# Nanobody substitutions against the RCK C-terminal domain of BT_0500

An exposed β-strand offers backbone hydrogen bonds to any partner that can line up beside it, but that partner must also accommodate the side chains around it. On the RCK C-terminal domain of BT_0500, an uncharacterized transporter from Bacteroides thetaiotaomicron, these are a close mixture of acidic, basic and nonpolar groups. The binder here is a 123-residue nanobody. All structures and changes in binding are computed, and none is measured.

Target sequence: REEGELPLDKTQEIESLLLTKKDMINKQLGDLNLQKNFGCTVTRVRRSGIDLSPSPDLALKFGDKLMVVGEKEGIKGVARLLGN

Starting nanobody: DVQLVESGGGLVQPGGSLRLSCAASGRTFSIDAMGWFRQAPGKEREFIGAIILDWNQRYYALSEYGRFTISRDNSKNTLYLQMNSLRPEDTAVYYCAARSGTSIRRPEYYDYWGQGTLVTVSS

Here is the predicted structure of the unmutated complex.
């Protein structure tokens, strides 16, 4: 099974979101508490075409793409937080 | 201006396998995700799985996890659905869909649809 294959339950949605919100630049991914605040998980991060580990200490930069998994309303909240 | 054509459907016995193909043509450069759905009579279209092309990231409905596999051939703009351990409950019309953007779970997210290919699983 390839690394990029994941199950989704019936209530989960996926969105690739772009970081454009000025307030989020240089914040660490873990400090956003996306699971606690939105019920969402970041599974992948891409910066300038390069995949970065979505570790809690990853500092976010303008233009980062984040793959986000969660329920519909949580993803809407994360999208707004990131500038989408 | 994107055309999707499914093929590979047919009659198969329970426990059997079947591989569906979806050939994409037209202005495919704008497509970010492709997915497979199915619809049995009297039911809503059901998500099977999808690939987000730029990320090469595949997602599958939890109920089908492990039985169905999505793959693709970039040189031919073709998406595949390998279905194993088929059951009568898998009988449905199977649809390929494509969209700009990366939301993949729901049929209303997709802009382009094929005509469907019938899969019948019966002893």
């Amino acid at each position: 099974r390839e690394e990029g294959e994941l199950p989704l339950d019936k209530t989960q949605e996926i969105e690739s979101l772009l970081l454009t919100k000025k307030d989020m630049i240089n914040k660490q991914l873990g400090d956003l508490n996306l699971q606690k605040n939105f019920g969402c998980t970041v599974t992948r991060v891409r910066r300038s075409g390069i995949d970065l580990s979505p570790s809690p200490d990853l500092a976010l930069k303008f233009g980062d793409k984040l793959m986000v998994v969660g329920e519909k309303e949580g993803i809407k909240g994360v999208a707004r937080l990131l500038g989408n | 201006d994107v055309q999707l054509v499914e093929s590979g459907g047919g009659l198969v016995q329970p426990g059997g396998s079947l591989r569906l193909s979806c050939a994409a043509s037209g202005r495919t450069f704008s497509i970010d995700a492709m997915g497979w759905f199915r619809q049995a009579p009297g039911k809503e279209r059901e998500f099977i799985g999808a690939i987000i092309l730029d990320w090469n990231q595949r997602y599958y409905a939890l109920s089908e996890y492990g039985r169905f596999t999505i793959s693709r051939d970039n040189s031919k703009n073709t998406l595949y659905l390998q279905m194993n351990s088929l059951r009568p409950e898998d009988t449905a019309v199977y649809y390929c869909a494509a969209r700009s953007g990366t939301s993949i779970r729901r049929p209303e997210y997709y802009d382009y649809w094929g005509q469907g290919t019938l899969v019948t699983v019966s002893s």

Numbering is sequential along each chain and follows no antibody scheme. In the starting model, binder Arg58 in CDR2 and the framework residues Tyr60 and Leu62 pair their backbone with the target strand from Gly4 to Leu8. Binder Trp55 lies against target Arg44, Arg46, Lys65 and Met67, while CDR3 covers the target from Asp9 to Ser16. Each candidate is made from, and compared with, the best design so far, called the parent.

## CDR2 and CDR3 along the target's N-terminal strands

The first candidate combines Q57Y in CDR2 with T102V and R105Y in CDR3, and is expected to be a weaker binder. In the parent, Gln57 hydrogen-bonds to target Gly4 and Arg44, Thr102 to the backbone of target Ser16, and Arg105 to the backbone of target Asp9 and Lys10. The replacements cannot be placed reliably, so the loss is not traceable to any one of them.

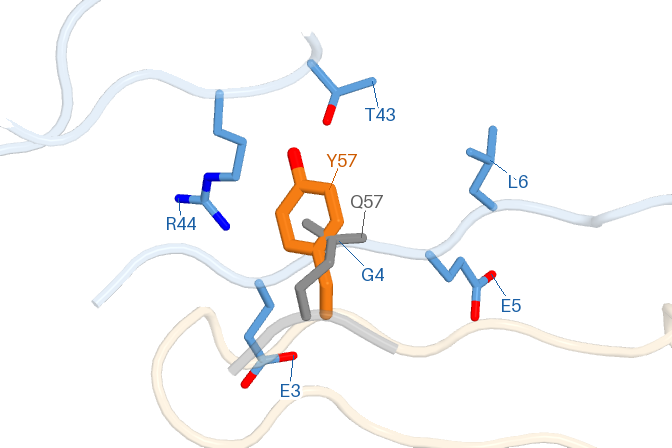
Q57Y near target Gly4, Glu5, Thr43 and Arg44, with the old side chain in gray, the new one in orange and target residues in blue. Only one of the repeated predictions is pictured each time, with dashes for its possible hydrogen bonds; the text counts only contacts that most of the models share.

R58K, in CDR2, leaves predicted stability about the same and is not kept. Binder Arg58 pairs with target Gly4 and Leu6 through its backbone and rests against Glu5. Lysine is also long and positive, which plausibly suits this acidic stretch, though its position is uncertain.

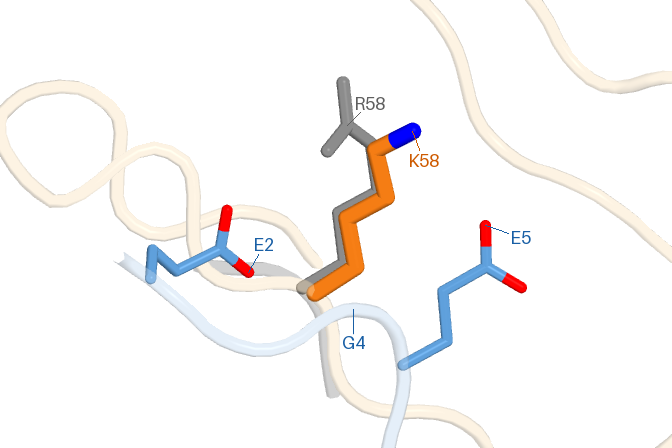
R58K beside target Glu2, Gly4 and Glu5.

Together, Q57Y, R105Y and R106Y are predicted to stabilize the complex greatly, and this candidate becomes the parent. Tyr57 trades the glutamine's hydrogen bonds for broad packing against target Gly4, Glu5, Leu6, Thr43, Arg44 and Met67. In CDR3, Tyr105 lies across target Leu8, Asp9 and Lys10, and Tyr106 hydrogen-bonds to the Lys10 backbone. Replacing Arg106 costs a salt bridge to target Glu13 but removes a positive charge from beside target Lys72.

Wider packing and less repulsion may both contribute. The first candidate shares Q57Y and R105Y, so the contrast suggests that R106Y helps, that T102V hurts, or both.

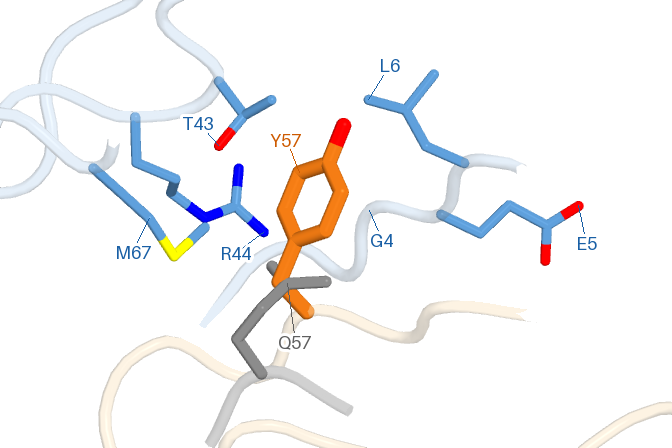
Q57Y among target Gly4, Glu5, Leu6, Thr43, Arg44 and Met67.

## CDR2 between target Gly4 and Arg44

A candidate with W55Y, Y57T and R58I, all in CDR2, is expected to be a much weaker binder. Tyr55 keeps the tryptophan's packing partners, but Thr57 has only a hydrogen bond to target Arg44 in place of the ring's broad contact. Ile58 loses the salt bridges that Arg58 makes with target Glu3 and Glu5 in this parent, along with the backbone pairing to Gly4 and Leu6. The contacts point toward positions 57 and 58 without separating them.

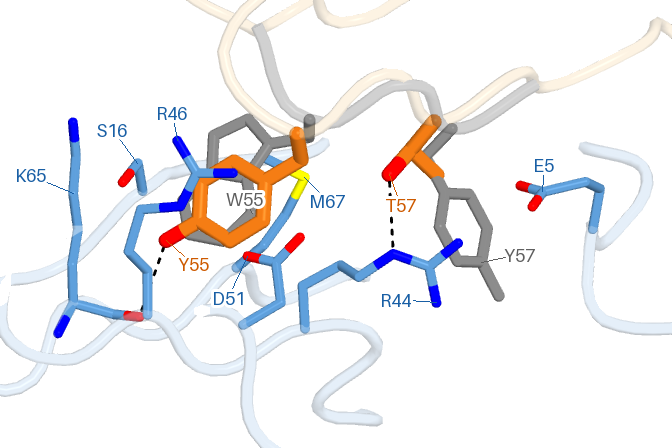
W55Y and Y57T with target Glu5, Arg44, Arg46, Lys65 and Met67.

Y57E alone is predicted to destabilize the complex. The glutamate forms a salt bridge with target Arg44 and a hydrogen bond with Thr43, but gives up packing on Glu5 and Met67. The new polar contacts may not repay the cost of stripping water from a carboxylate so close to the target's acidic strand.

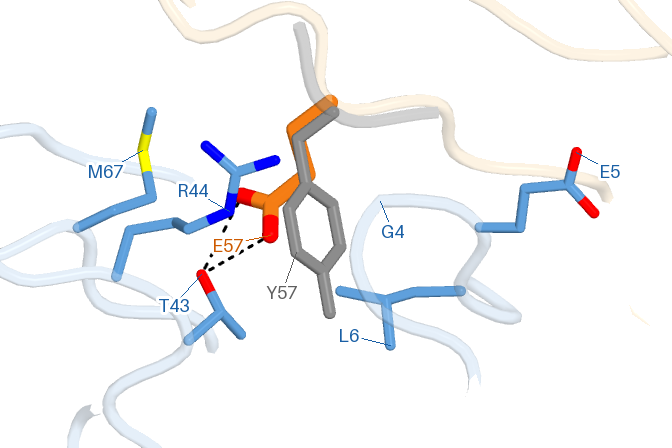
Y57E near target Gly4, Leu6, Thr43 and Arg44.

With the opposite charge, Y57R, the nanobody is expected to be a far weaker binder, so Tyr57 stays. The arginine has no dependable modelled position. Loss of the ring's packing and repulsion from target Arg44 are reasonable guesses at the cause.

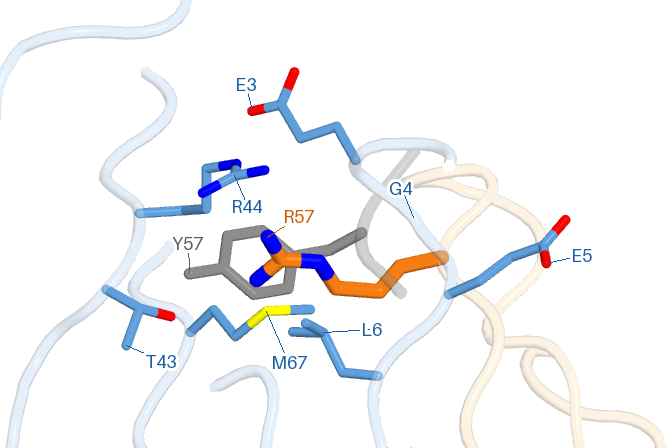
Y57R with target Glu3, Glu5, Arg44 and Met67.

## CDR3 at target Ile14, and CDR2 at target Thr43

T102I, in CDR3, is predicted to stabilize the complex slightly and is carried forward. The threonine touches target Ile14 and hydrogen-bonds to its backbone. Isoleucine gives up that bond but packs against both Ile14 and Glu15, and binder Leu62 regains the backbone pairing with target Leu8 that it has in the starting design. The added nonpolar contact may just outweigh the lost bond.

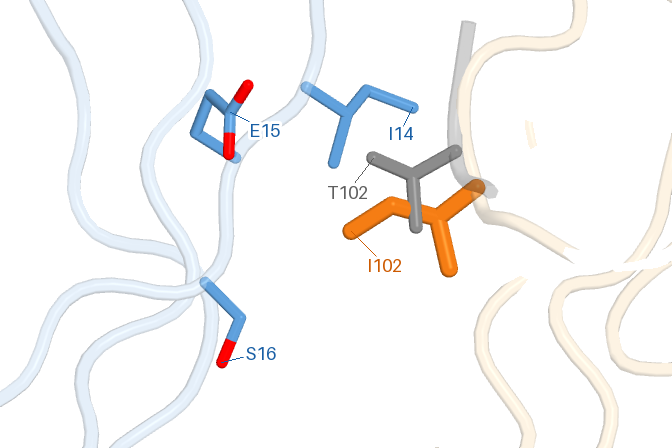
T102I beside target Ile14, Glu15 and Ser16.

Made on this new parent, Y57H is predicted to destabilize the complex severely. Binder Tyr57 packs against target Gly4, Glu5, Thr43 and Arg44, whereas the histidine cannot be located with confidence. Its smaller, more polar ring may be a poor substitute, which suggests that aromatic character alone is not enough here.

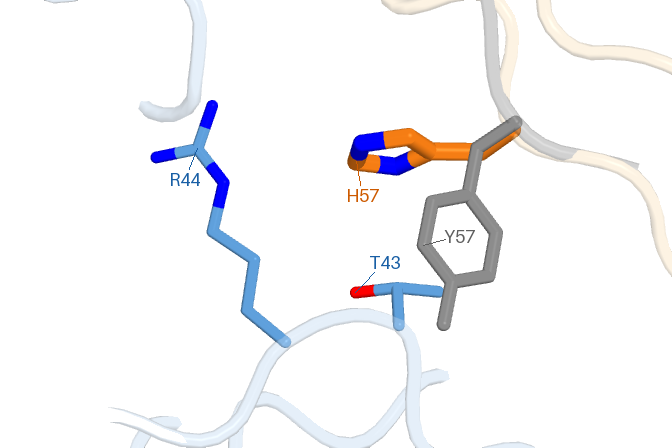
Y57H near target Thr43 and Arg44, with the old binder laid onto the new pose.

Y57Q restores the starting residue, and the candidate is expected to bind about as well as the parent, which keeps Tyr57. Glutamine hydrogen-bonds to target Arg44 and the Gly4 backbone while also touching Met67. A neutral amide that spans this gap seems able to stand in for the ring. By inference, the earlier large gain owes more to the CDR3 tyrosines than to Q57Y.

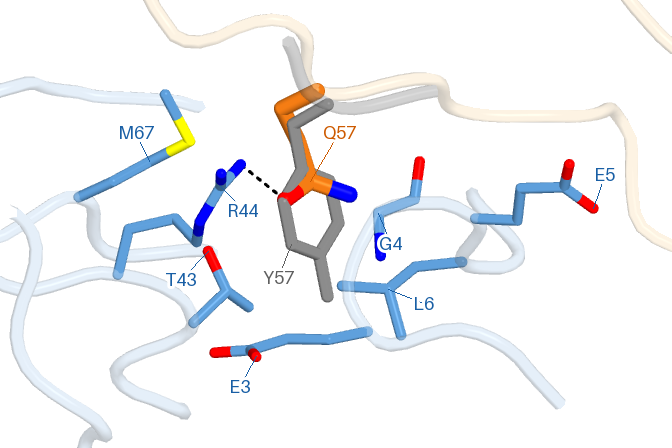
Y57Q among target Gly4, Thr43, Arg44 and Met67.

## The acidic N-terminus and the target's Asp9–Lys10 loop

Combining W55V and N56R in CDR2 with Y105T in CDR3 is predicted to destabilize the complex greatly. In the parent, Trp55 covers target Arg44, Arg46, Lys65 and Met67, Asn56 makes backbone hydrogen bonds with target Gly4 and Arg44, and Tyr105 covers target Leu8 to Lys10. Shrinking both aromatic residues probably sacrifices packing, but the new arrangement is too uncertain to assign the loss.

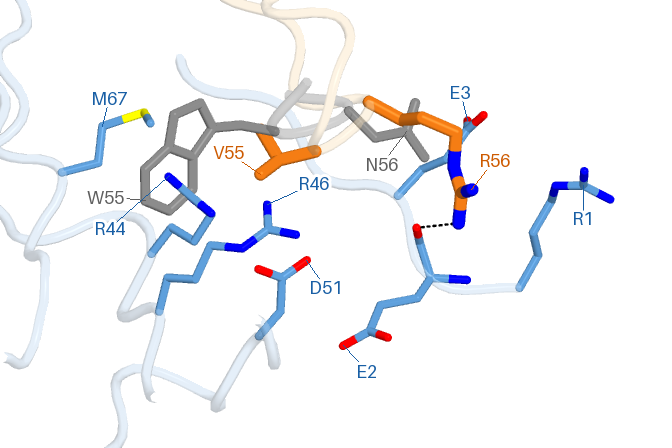
W55V and N56R with target Arg1, Glu3, Arg44, Arg46 and Met67.

The R58H candidate is expected to be a much weaker binder. The parent's Arg58 forms salt bridges with target Glu3 and Glu5 while its backbone pairs with the same strand. No reliable geometry emerges for histidine, but it is shorter and mostly uncharged. Given that lysine is tolerated in the starting design, reach and positive charge appear to matter here.

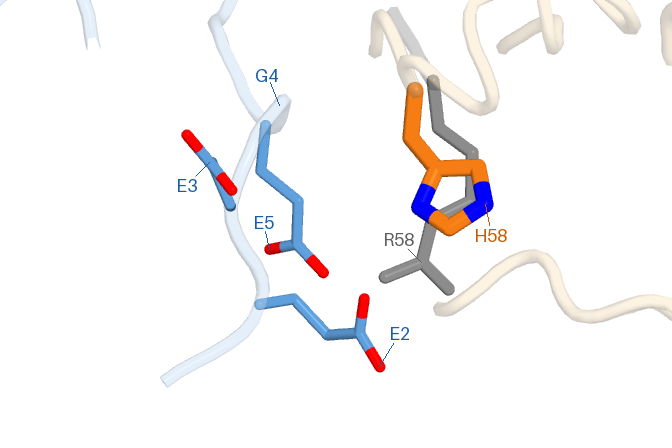
R58H beside target Glu2, Glu3, Gly4 and Glu5.

In CDR3, Y105N is predicted to destabilize the complex by a wide margin. Asparagine finds a hydrogen bond to the backbone of target Gln12 but leaves the surface of Leu8, Asp9 and Lys10 that the tyrosine covers. Elsewhere, binder Phe47 loses contact with target Leu8, and binder Arg58 loses its salt bridge to target Glu5. A small polar group apparently cannot replace a broad ring on this loop.

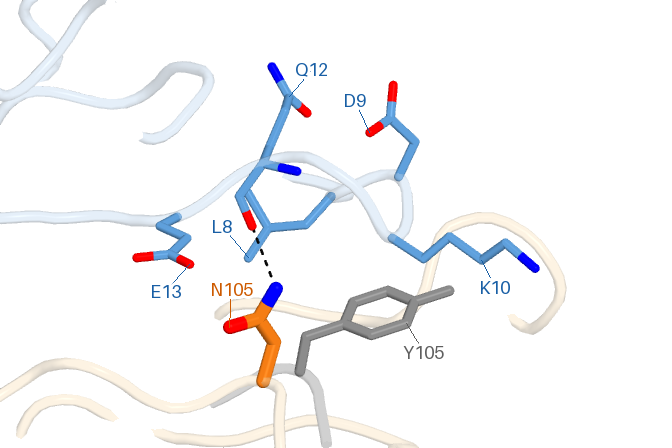
Y105N near target Leu8, Asp9, Lys10 and Gln12.

With N56K and Y57Q in CDR2 and Y109R in CDR3, the nanobody is expected to be a far weaker binder. Lys56 keeps the asparagine's backbone bonds and adds contact with target Glu3, and Gln57 again bridges target Gly4 and Arg44. Arg109 only grazes target Glu13, to which Tyr109 hydrogen-bonds, so the opposite charges yield no salt bridge. Because Y57Q alone is neutral, the cause probably involves the other substitutions, and the contacts make Y109R the likelier suspect.

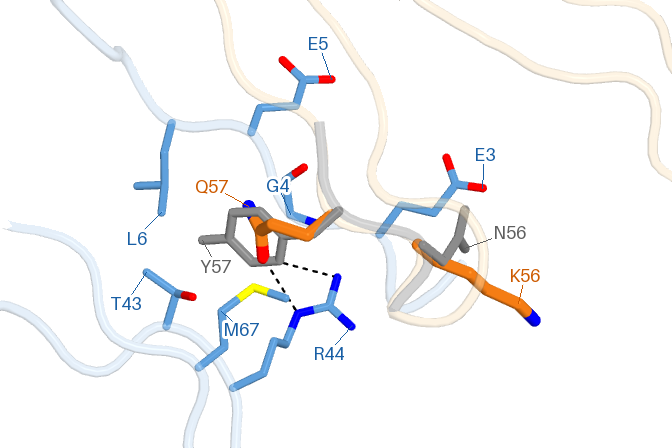
Y57Q and N56K with target Glu3, Gly4, Arg44 and Met67.

## CDR2 on the sheet around target Met67

Y59L, in CDR2, is predicted to destabilize the complex sharply. Binder Tyr59 sits in a nonpolar patch formed by target Leu6, Leu8, Ile14, Met67 and Val69, and hydrogen-bonds to Thr43. Where the leucine would sit is unclear. Although hydrophobic, it lacks the reach, flat face and hydroxyl of tyrosine, any of which may matter.

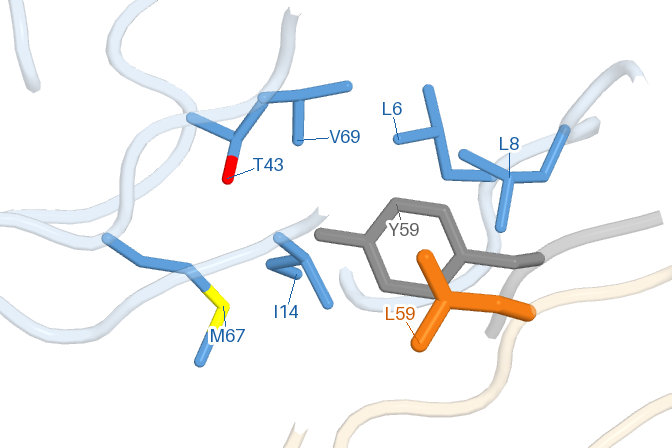
Y59L among target Leu6, Leu8, Ile14, Thr43, Met67 and Val69.

Predicted stability is essentially unchanged by N56G, and the parent stays as it is. Binder Asn56 engages target Gly4 and Arg44 through its backbone, and glycine keeps the bond to Arg44 while losing the one to Gly4. The asparagine side chain itself seems to contribute little.

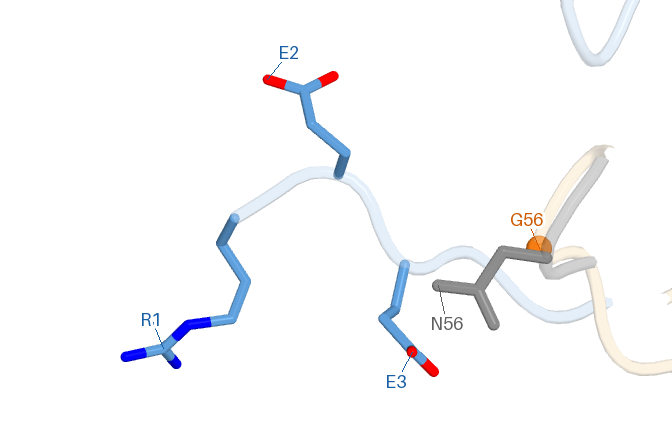
N56G near target Arg1, Glu2 and Glu3.

A candidate carrying only W55Y is expected to be neither a stronger nor a weaker binder, and Trp55 is retained. Tyrosine still packs against target Arg44 and Met67, and exchanges contact with Arg46 and Lys65 for packing and a hydrogen bond at Thr43. Binder Asp54 also gains a salt bridge to target Arg44, which may help balance the losses. This supports the view that W55Y is not the main liability when combined with Y57T and R58I.

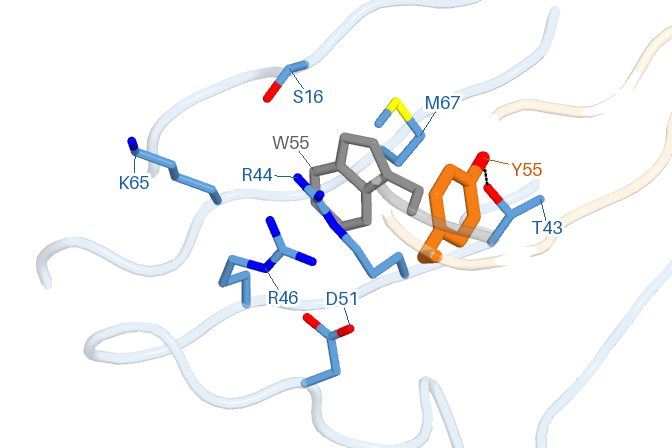
W55Y with target Thr43, Arg44, Arg46, Lys65 and Met67.

Y57F is predicted to stabilize the complex slightly, and this candidate becomes the parent. Phenylalanine keeps the tyrosine's contacts with target Gly4, Glu5, Thr43 and Arg44 and also reaches Leu6 and Met67. The tyrosine hydroxyl has no hydrogen-bond partner on the target, so removing it may let the ring settle closer to these nonpolar residues.

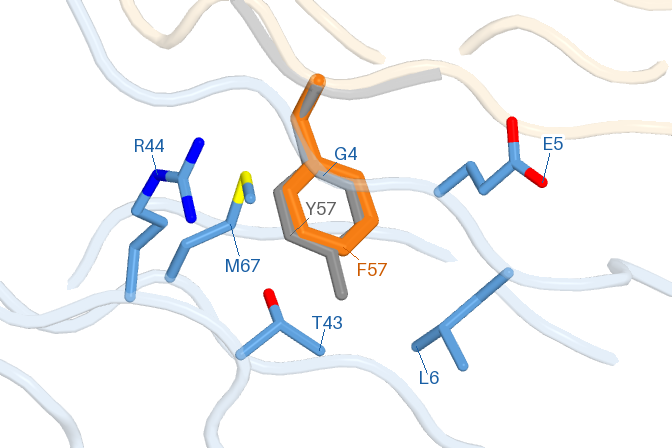
Y57F among target Gly4, Glu5, Leu6, Thr43, Arg44 and Met67.

## CDR3 from target Leu8 to Ser16

The reversion I102T has no appreciable effect on predicted stability, so Ile102 remains. Isoleucine lies along target Ile14, Glu15 and Ser16, whereas threonine touches only Ile14 but recovers the hydrogen bond to its backbone. The exchange looks nearly even, which cautions against reading much into the earlier slight gain from T102I.

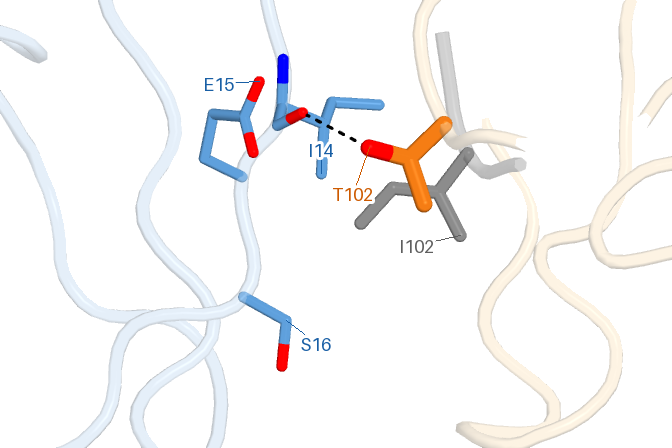
I102T beside target Ile14, Glu15 and Ser16.

Y105S gives what is expected to be a much weaker binder and is not adopted. The serine's placement is unresolved, but it is too small to cover target Leu8, Asp9 and Lys10 as the tyrosine does. As with asparagine, lost packing is the likely explanation, and keeping a hydroxyl does not compensate.

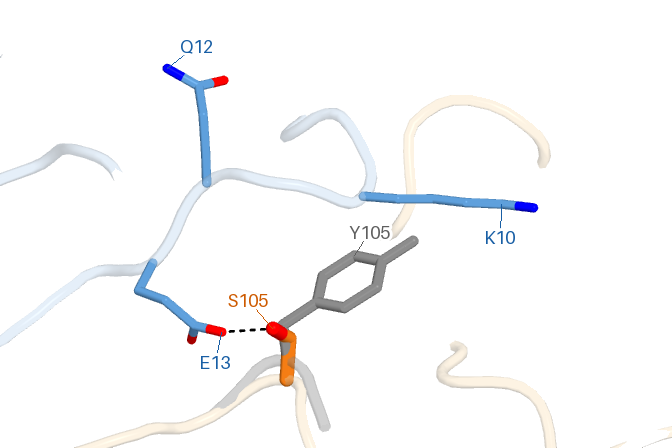
Y105S near target Lys10, Gln12 and Glu13, with the old binder laid onto the new pose.

## The whole interface

The best design carries Q57F, T102I, R105Y and R106Y. It is expected to be a far stronger binder than the starting nanobody, although its interface is modelled with only moderate confidence.

Final nanobody: DVQLVESGGGLVQPGGSLRLSCAASGRTFSIDAMGWFRQAPGKEREFIGAIILDWNFRYYALSEYGRFTISRDNSKNTLYLQMNSLRPEDTAVYYCAARSGISIYYPEYYDYWGQGTLVTVSS

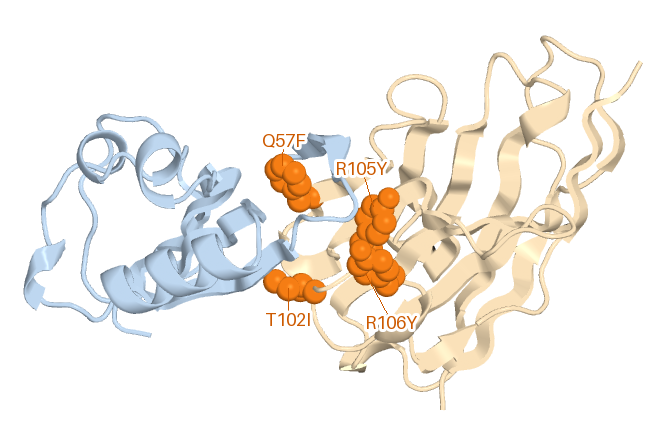
The whole final complex, with the target in pale blue, the binder in pale orange and the side chains that differ from the start as orange spheres.

The predictions favor a binder that pairs its backbone with the target's Gly4–Leu8 strand through positions 58, 60 and 62, and surrounds that pairing with aromatic side chains. The clearest preferences are for Tyr59 in the nonpolar patch, Tyr105 over target Leu8 to Lys10, and a long, positive residue at 58 beside the target's glutamates. Position 57 does best with phenylalanine, closely followed by tyrosine or glutamine. Tyr106 and Tyr109 are worth keeping, though neither is tested alone. There is more freedom at 55 (tryptophan or tyrosine), 56 (asparagine or glycine) and 102 (isoleucine or threonine).

The predictions disfavor a charge of either sign at 57, histidine at 57 or 58, leucine at 59 and small polar residues at 105. On this mixed surface, a new salt bridge or hydrogen bond has to be weighed against the packing it displaces.